# An antibody Fv against the N-terminal helix of Hfq

The binder covers a short helix on the RNA-binding protein Hfq from an unclassified member of the Cyanobacteriota, along with the loop leading into it and the edge of a nearby strand. This surface mixes projecting arginines with acidic, polar and hydrophobic side chains. The structures and binding outcomes described here all come from computation, and none has been measured.

Target sequence: MELSPGIPSVRQLQAIIREQRLIELKLVVGEVLKGQLVWQDNLFLNLRSEGQSYMVSRLAIAYIQLL

Starting Fv: VH: EVQLVESGGGLVQPGGSLRLSCAASGFTLSDYYMHWVRQAPGKGLEWVAYIDSYLDKKYYADSVKGRFTISADTSKNTAYLQMNSLRAEDTAVYYCARDAPNYYGPDVYFDYWGQGTLVTVSS VL: DIQMTQSPSSLSASVGDRVTITCRASQSINNYLAWYQQKPGKAPKLLIYSTSNLQSGVPSRFSGSRSGTDFTLTISSLQPEDFATYYCQQFGPPLTVTFGQGTKVEIK

Here is the predicted structure of the unmutated complex.
């Protein structure tokens, strides 16, 4: 399943990736991760945080804050 | 069939203005990122600007910031480059290019290009 | 601000030759590099994206590779239609697009 550029969240996340925006991910389990997005697919966002790489499930995210 | 057709090039004096158009067909403009890339006679390629017409985000090379404005009219499926305060070093063939959608990473590469339109800035 | 240094600036080769063109980035750009072919009076044509991925419709004699900040375009067996100028192009977030100076491949 390929991502569609017509989906608003996909398009906004792609801009965040290209701009290397610092963001904060709030996970539904309560944990907060801060970093920069490297890539996305239909299931995951890849976040680089403090030198570490995280594959974060889209379904595990409560919200994303642009910093 | 994907096509990009530039128009609006011509001869203009230094300090003058010109507006380029890039008419797109075979795809929806707002689903892609559109770029302008220029090539001075006998020289290499130089990136100028791009627009995300869905988010209305615009980005410029330092050499043109403050003088050039990229825009789009999605109802006409057309991108534009307004060039003001033109200088002799702006003389080039101006291409519009389609940025292939890559929602897996930050890559930028141009899968389709127009034929180019010549801008000559000369007294 | 990333500089792309392309070498050689020109080369002469015969049909059937293996041709290698190099672009060096002034700093790490990961795999965000593309190669284009341009013939006189024509727009550039995409050959390779993301270092090594062959664009649809491009012959398999074209390949791309990377060693550190050095990126290489290889034509395994040069054909008559391959005489052209070749450009590398990088994308470095946030939003810097830079082309190499070009390599002209001429018939020997």
């Amino acid at each position: 399943m390929e991502l569609s550029p017509g989906i608003p969240s996909v398009r906004q996340l792609q801009a965040i990736i290209r701009e290397q925006r610092l963001i904060e991910l709030k996970l539904v389990v309560g944990e907060v991760l801060k970093g920069q997005l490297v890539w996305q697919d239909n299931l995951f966002l890849n976040l680089r945080s403090e030198g570490q790489s995280y594959m974060v499930s889209r379904l595990a995210i409560a919200y994303i804050q642009l910093l | 069939e994907v096509q990009l057709v530039e128009s609006g090039g011509g001869l203009v004096q230094p300090g003058g203005s010109l507006r380029l158009s890039c008419a797109a067909s075979g795809f929806t403009l707002s689903d892609y990122y559109m770029h302008w890339v220029r090539q001075a006679p006998g020289k290499g390629l130089e990136w100028v600007a791009y627009i995300d017409s869905y988010l209305d985000k615009k980005y410029y090379a330092d050499s043109v910031k403050g003088r050039f404005t990229i825009s789009a009219d999605t109802s006409k499926n057309t991108a534009y480059l307004q060039m003001n305060s033109l200088r002799a070093e702006d003389t080039a063939v101006y291409y519009c290019a389609r940025d292939a959608p890559n929602y897996y990473g930050p890559d930028v590469y141009f899968d389709y290009w127009g034929q180019g339109t010549l801008v000559t800035v000369s007294s | 601000d990333i500089q792309m240094t392309q070498s050689p600036s020109s080369l002469s080769a015969s049909v059937g030759d293996r041709v290698t063109i190099t672009c060096r980035a002034s700093q790490s750009i990961n795999n965000y590099l593309a190669w284009y072919q341009q013939k006189p009076g024509k727009a550039p044509k995409l050959l390779i994206y993301s270092t090594s991925n062959l664009q649809s419709g491009v012959p398999s004699r074209f390949s791309g590779s990377r060693s550190g900040t050095d990126f290489t375009l290889t034509i395994s067996s040069l054909q008559p239609e391959d005489f052209a100028t070749y450009y590398c192009q990088q994308f470095g977030p946030p939003l810097t697009v830079t082309f190499g100076q070009g390599t002209k491949v001429e018939i020997k």

Numbering runs sequentially along each chain, without an antibody numbering scheme. Binder residues are marked heavy-chain or light-chain, and unmarked residues belong to the target. The helix carries Pro8, Val10, Arg11, Gln14, Arg18 and Glu19, the loop before it includes Leu3 and Pro5, and the strand supplies Gln40. Each design is built on the running best and compared with it, beginning with the starting Fv.

## The charged face of the helix

The first design combines heavy-chain D31N and Y33R in CDR-H1, where the aspartate rests against Pro5 and the tyrosine against Arg11 and Arg18. It ranks lower. The asparagine keeps the Pro5 contact and adds a backbone hydrogen bond to Arg11, but the new arginine sits close to both target arginines. Charge repulsion is a likely cost, although the replacements are not tested separately.

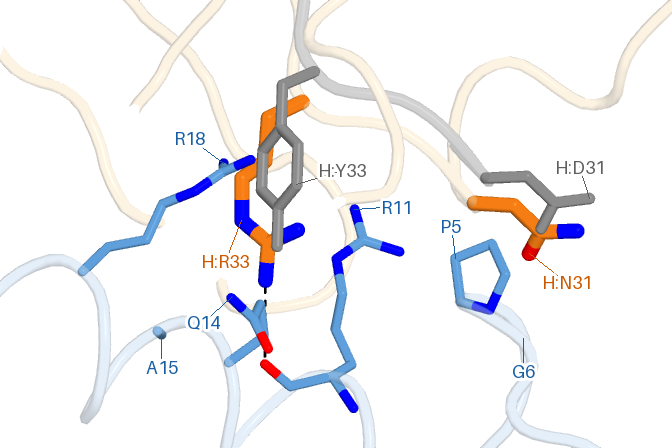
Heavy-chain Y33R and D31N near target Pro5, Arg11 and Arg18, with old side chains in gray, new ones in orange and target residues in blue. Only one of the repeated predictions is pictured each time, with dashes for its possible hydrogen bonds; a bond that most other predictions lack is treated as absent in the text.

Heavy-chain Y33R is next paired with D31A, changing the same neighbours of the two arginines and Pro5. The modelled interaction gets much weaker. No reliable binding arrangement emerges, but adding a positive charge while removing a negative one plausibly suits this basic patch poorly.

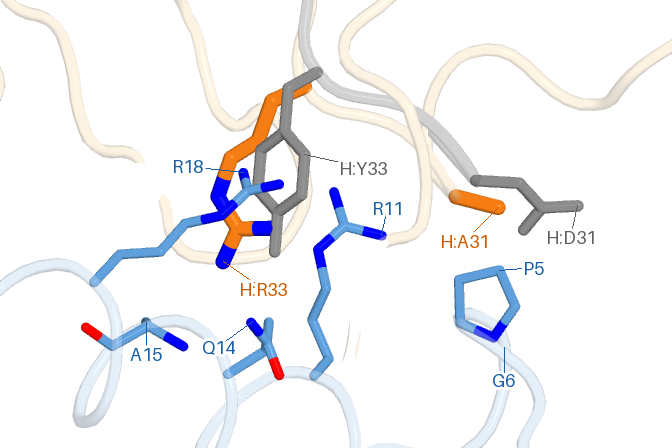
Heavy-chain Y33R and D31A with target Pro5, Arg11 and Arg18.

Heavy-chain Y32F removes the hydroxyl from a CDR-H1 tyrosine whose backbone hydrogen-bonds to Arg11. The ranking is essentially unchanged. The phenylalanine only grazes Arg11, and heavy-chain Tyr33 loses its packing there, so neither these contacts nor the hydroxyl seems to matter much.

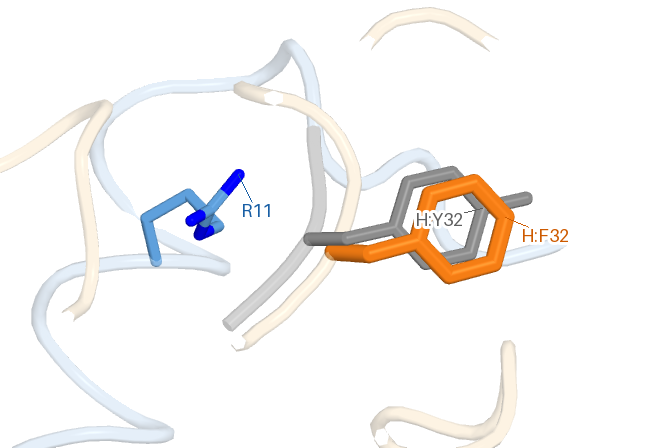
Heavy-chain Y32F beside target Arg11.

In CDR-H2, heavy-chain K57R replaces a lysine that forms a salt bridge with Glu19. This is predicted to destabilize the complex. The bridge survives, but the arginine lies near Arg21, and heavy-chain Tyr54 slips off Pro8. The bulkier charged group may fit less well between an acidic and a basic neighbour.

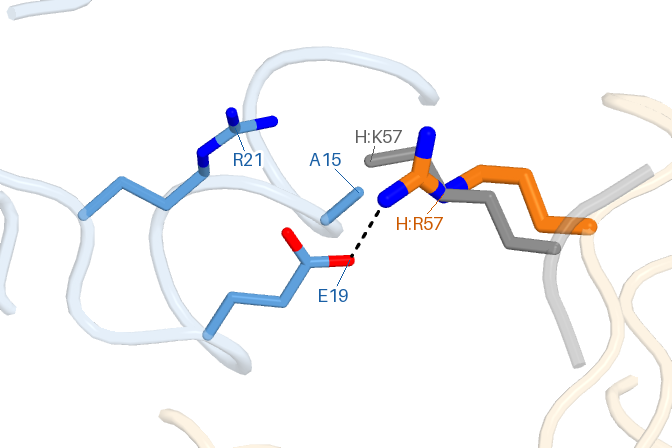
Heavy-chain K57R with target Ala15, Glu19 and Arg21.

Heavy-chain D52E lengthens the CDR-H2 salt-bridge partner of Arg11, while heavy-chain V108E puts an acid in place of a CDR-H3 valine at the fringe of Arg18. The design ranks far lower, and its placement on the target is uncertain. Either replacement could be responsible, but offering acids to arginines is evidently not sufficient.

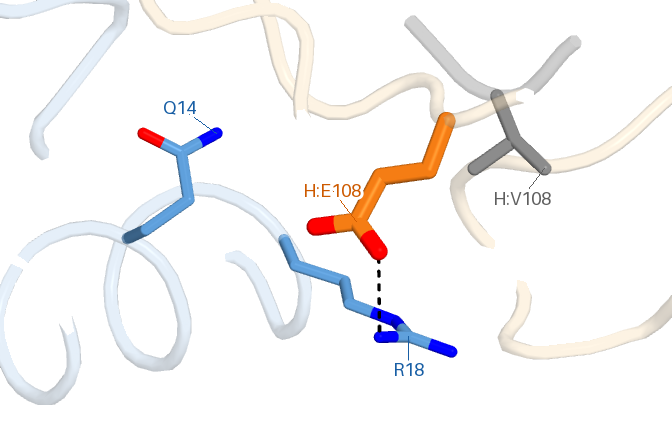
Heavy-chain V108E with target Gln14 and Arg18.

## CDR-H3 between strand and helix

Heavy-chain Y32R changes the tyrosine with the backbone bond to Arg11, and heavy-chain Y104S shrinks a CDR-H3 tyrosine lying against Glu2 and Asp41. The modelled interaction gets stronger, and both replacements enter the running best. The arginine has no persistent target contact, whereas the serine makes a backbone-to-backbone hydrogen bond with Gln40. The backbone of heavy-chain Tyr103 now bonds to Gln40 too. A smaller side chain may let the loop settle against the strand, though the gain belongs to the pair.

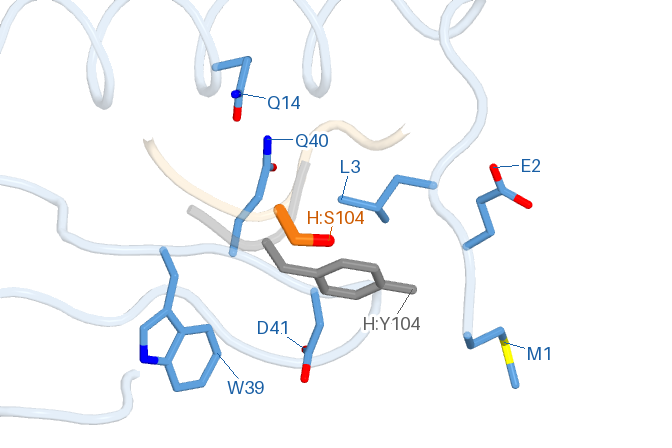
Heavy-chain Y104S with target Glu2, Leu3, Gln40 and Asp41.

Heavy-chain V108W enlarges the valine that only brushes Arg18. The design ranks far lower. The tryptophan does pack against Arg18, and no contact is reported lost, so the contacts leave the drop unexplained.

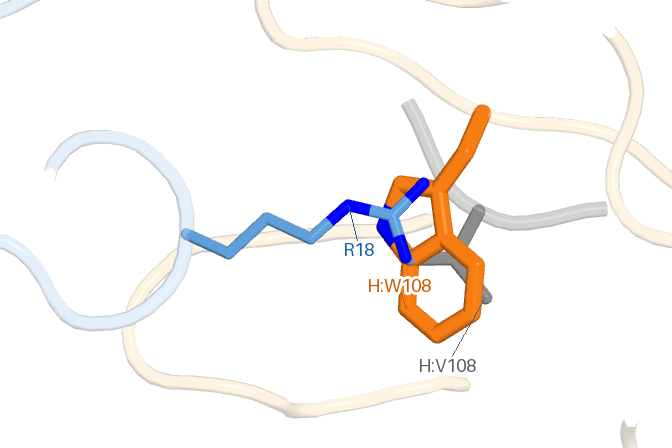
Heavy-chain V108W beside target Arg18.

## The surroundings of Arg11 and Arg18

Heavy-chain Tyr54 in CDR-H2 packs against Pro8 and Arg11 and, in the running best, hydrogen-bonds to the Gly6 backbone. Heavy-chain Asp99 in CDR-H3 forms a salt bridge with Arg18. Replacing them through Y54D and D99E is predicted to destabilize the complex severely. With no dependable pose, the lost ring and the longer acid both remain suspects.

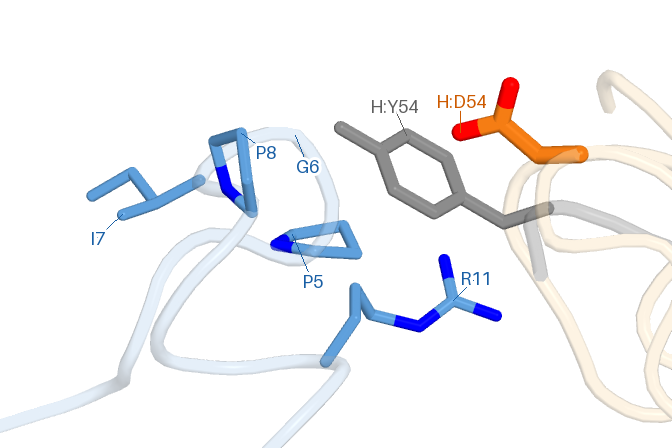
Heavy-chain Y54D, laid onto the earlier design's pose, with target Gly6, Pro8 and Arg11.

Heavy-chain Y54V changes that same tyrosine alone. The modelled interaction gets much weaker. Valine still touches Pro8 and Arg11 but cannot bond to Gly6, which suggests that the position needs the tyrosine's broad ring, its hydroxyl or both.

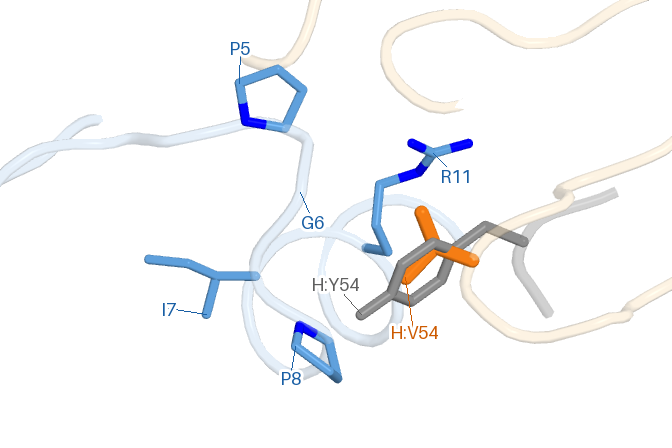
Heavy-chain Y54V with target Gly6, Pro8 and Arg11.

Heavy-chain L55F enlarges a CDR-H2 leucine that lies on Arg11 and Gln12, and heavy-chain D99T removes the charge paired with Arg18. This design ranks far lower and cannot be positioned with confidence. Loss of the salt bridge is a plausible cause, as is crowding by the new ring.

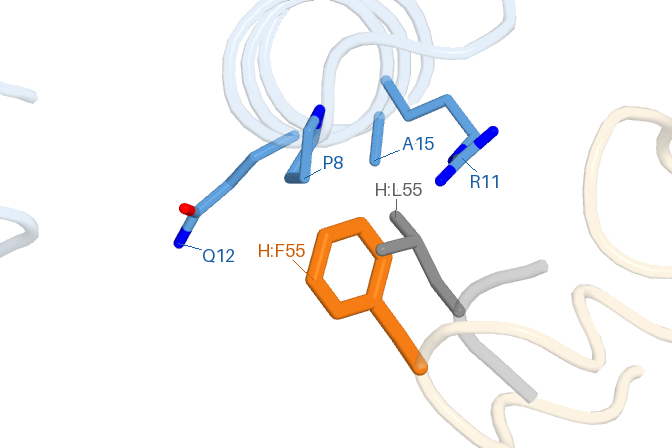
Heavy-chain L55F with target Pro8, Arg11, Gln12 and Ala15.

Heavy-chain D99E again lengthens the partner of Arg18, now with light-chain P93R at a CDR-L3 proline that touches Gln20 in the starting complex. The modelled interaction gets weaker. The glutamate keeps the salt bridge and the arginine hydrogen-bonds to Gln20, but heavy-chain Asp107 loses its backbone bond to Arg18. The longer acid may disturb the fit there, or the light-chain loop may miss the proline's rigidity.

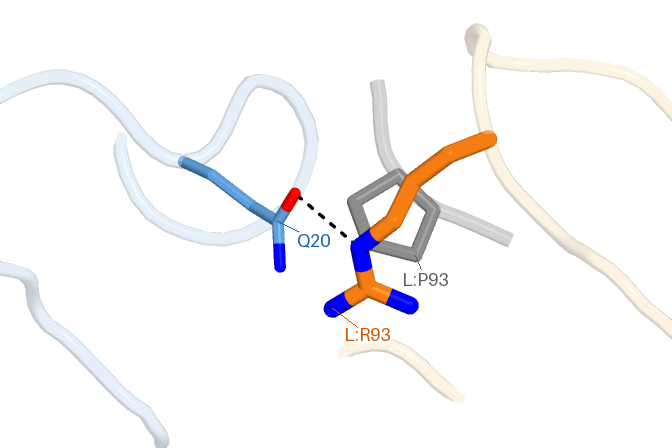
Light-chain P93R beside target Gln20.

Heavy-chain Y54E replaces the tyrosine spanning Gly6, Pro8 and Arg11, while heavy-chain N102E alters a CDR-H3 asparagine in marginal contact with Gln14. The pair is predicted to destabilize the complex. Heavy-chain Glu54 retains only packing on Arg11, and heavy-chain Glu102 lands beside the like-charged Glu2. Both lost coverage and repulsion could contribute.

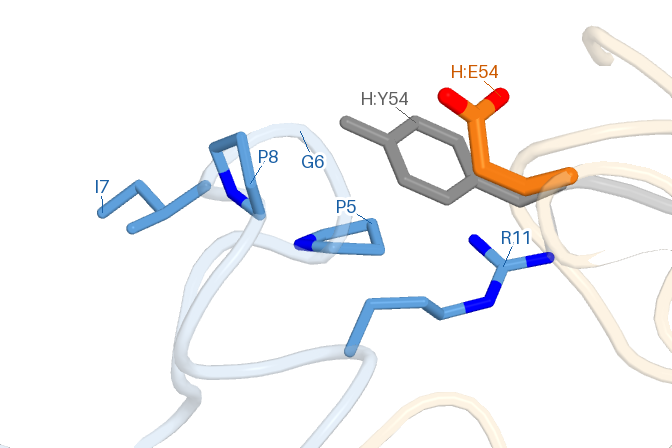
Heavy-chain Y54E with target Gly6, Pro8 and Arg11.

Heavy-chain V108P changes the valine at the edge of Arg18, and light-chain L95S shortens a CDR-L3 leucine that packs on Arg18 and Glu19. The result ranks far lower. The proline touches Arg18, but the serine has no lasting contact, and heavy-chain Tyr103 comes away from Val10 and Arg11. Lost leucine packing or a reshaped CDR-H3 could account for this.

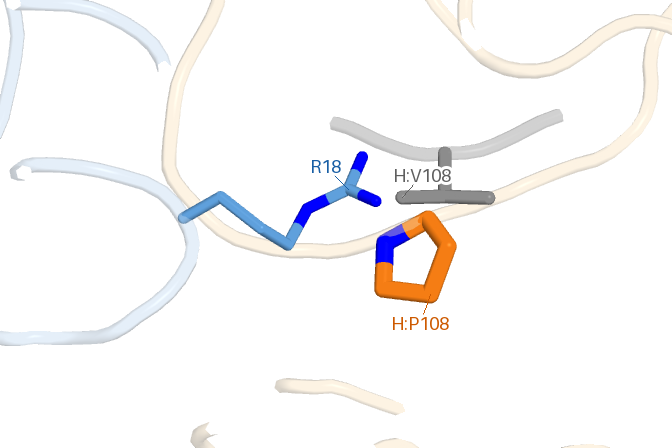
Heavy-chain V108P beside target Arg18.

## The Gln40 edge and the Val10 patch

Heavy-chain S104Y restores tyrosine where the serine's backbone pairs with Gln40, alongside heavy-chain K58T at a CDR-H2 position with no regular target contact. The modelled interaction gets weaker. The threonine stays clear of the target, while the tyrosine keeps the Gln40 bond and adds contacts with Leu3 and Asp41. However, heavy-chain Tyr103 loses Val10, so the ring may gain its contacts at its neighbour's expense.

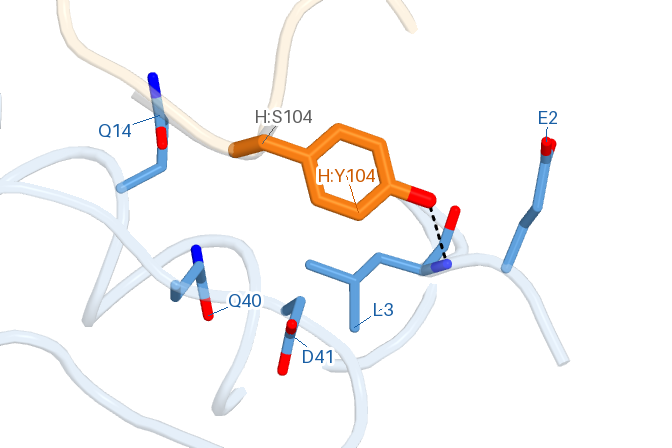
Heavy-chain S104Y with target Leu3, Gln40 and Asp41.

Heavy-chain Y103V shortens the CDR-H3 residue that packs against Pro5, Val10, Arg11 and Gln14 while its backbone bonds to Gln40. This is predicted to destabilize the complex greatly. Valine keeps Pro5, Val10 and the backbone bond and picks up Leu3, but it appears too short to reach Arg11 and Gln14.

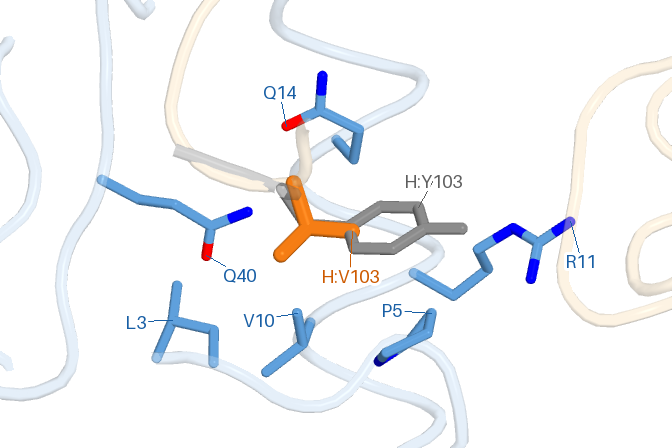
Heavy-chain Y103V with target Leu3, Pro5, Val10, Arg11, Gln14 and Gln40.

Heavy-chain Y103L puts leucine in place of that same tyrosine. The design ranks higher and becomes the running best. Leucine preserves the tyrosine's contacts, including Arg11 and Gln14, and adds Leu3. The patch seems to reward a hydrophobic side chain with more reach than valine, and does not appear to need an aromatic ring.

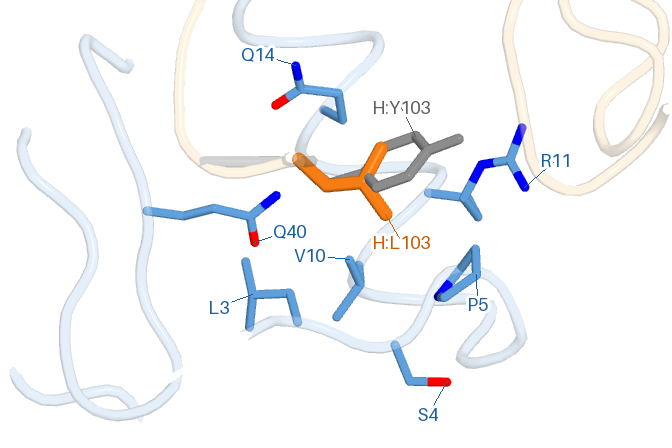
Heavy-chain Y103L with target Leu3, Pro5, Val10, Arg11, Gln14 and Gln40.

## The flanks of the site

Heavy-chain D31R reverses the charge beside Pro5, and heavy-chain K57R replaces the lysine that now touches Ala15, bridges to Glu19 and lies near Arg21. The modelled interaction gets much weaker. The Pro5 contact and the salt bridge persist, but the Ala15 contact goes and heavy-chain Leu103 loses Arg11. K57R alone already ranks lower on the starting Fv, and extra positive charge facing a basic helix may add to the penalty.

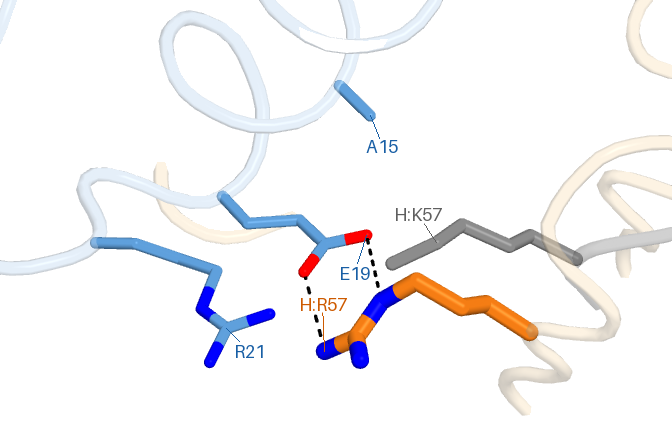
Heavy-chain K57R with target Ala15, Glu19 and Arg21.

Heavy-chain D99E changes the aspartate paired with Arg18, and heavy-chain S104Y changes the serine, which now bonds to the Gln40 backbone through both its main chain and its hydroxyl. The design ranks far lower. The salt bridge remains and the tyrosine again reaches Leu3 and Asp41, but the hydroxyl bond to Gln40 is gone and heavy-chain Leu103 loses Arg11. As in the other placed design with D99E, heavy-chain Asp107 gives up its bond to Arg18. Both replacements may therefore unsettle CDR-H3.

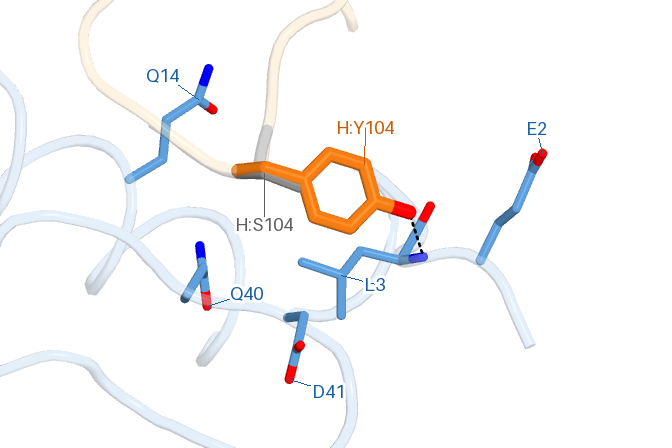
Heavy-chain S104Y with target Leu3, Gln40 and Asp41.

## What this surface asks of a binder

The best design overall carries heavy-chain Y32R, Y103L and Y104S. It ranks far higher than the starting Fv, and its predicted interface is moderately confident.

Best design: VH: EVQLVESGGGLVQPGGSLRLSCAASGFTLSDRYMHWVRQAPGKGLEWVAYIDSYLDKKYYADSVKGRFTISADTSKNTAYLQMNSLRAEDTAVYYCARDAPNLSGPDVYFDYWGQGTLVTVSS VL: DIQMTQSPSSLSASVGDRVTITCRASQSINNYLAWYQQKPGKAPKLLIYSTSNLQSGVPSRFSGSRSGTDFTLTISSLQPEDFATYYCQQFGPPLTVTFGQGTKVEIK

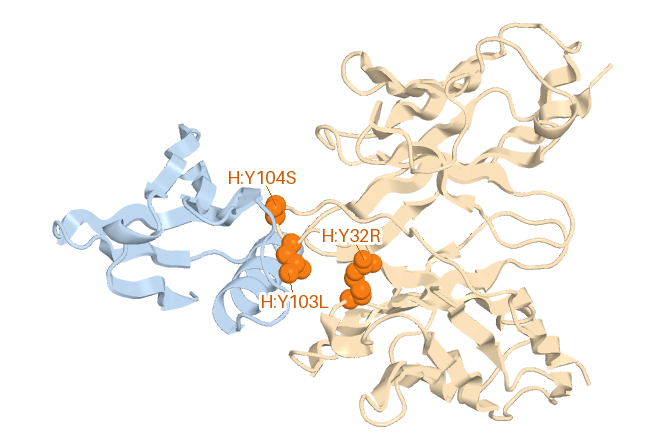
The whole final complex, with the target in pale blue, the binder in pale orange and the side chains that differ from the start as orange spheres.

The predictions favor a CDR-H3 that joins hydrophobic packing to backbone hydrogen bonding. Leucine at heavy-chain 103 spans Leu3, Pro5, Val10, Arg11 and Gln14, with a small serine at heavy-chain 104 against Gln40. Tyrosine at heavy-chain 54 covers Pro8 and Arg11. The choices at 103 and 54 are supported by single replacements, while the serine's role is inferred from paired ones.

Along the helix, the favored design keeps aspartates at heavy-chain 52 and 99 for Arg11 and Arg18, lysine at heavy-chain 57 for Glu19, and tyrosine at heavy-chain 33 against Arg18. Heavy-chain 108 fares best as valine among the residues tried.

The predictions argue against valine at heavy-chain 54 or 103, arginine at 57 and tryptophan at 108. Less directly, they discourage positive charge at heavy-chain 31 or 33, longer acids in the existing salt bridges and a bulky ring at heavy-chain 104. Several lower-ranked designs gain new contacts, so an added contact is no guide by itself to stronger predicted binding.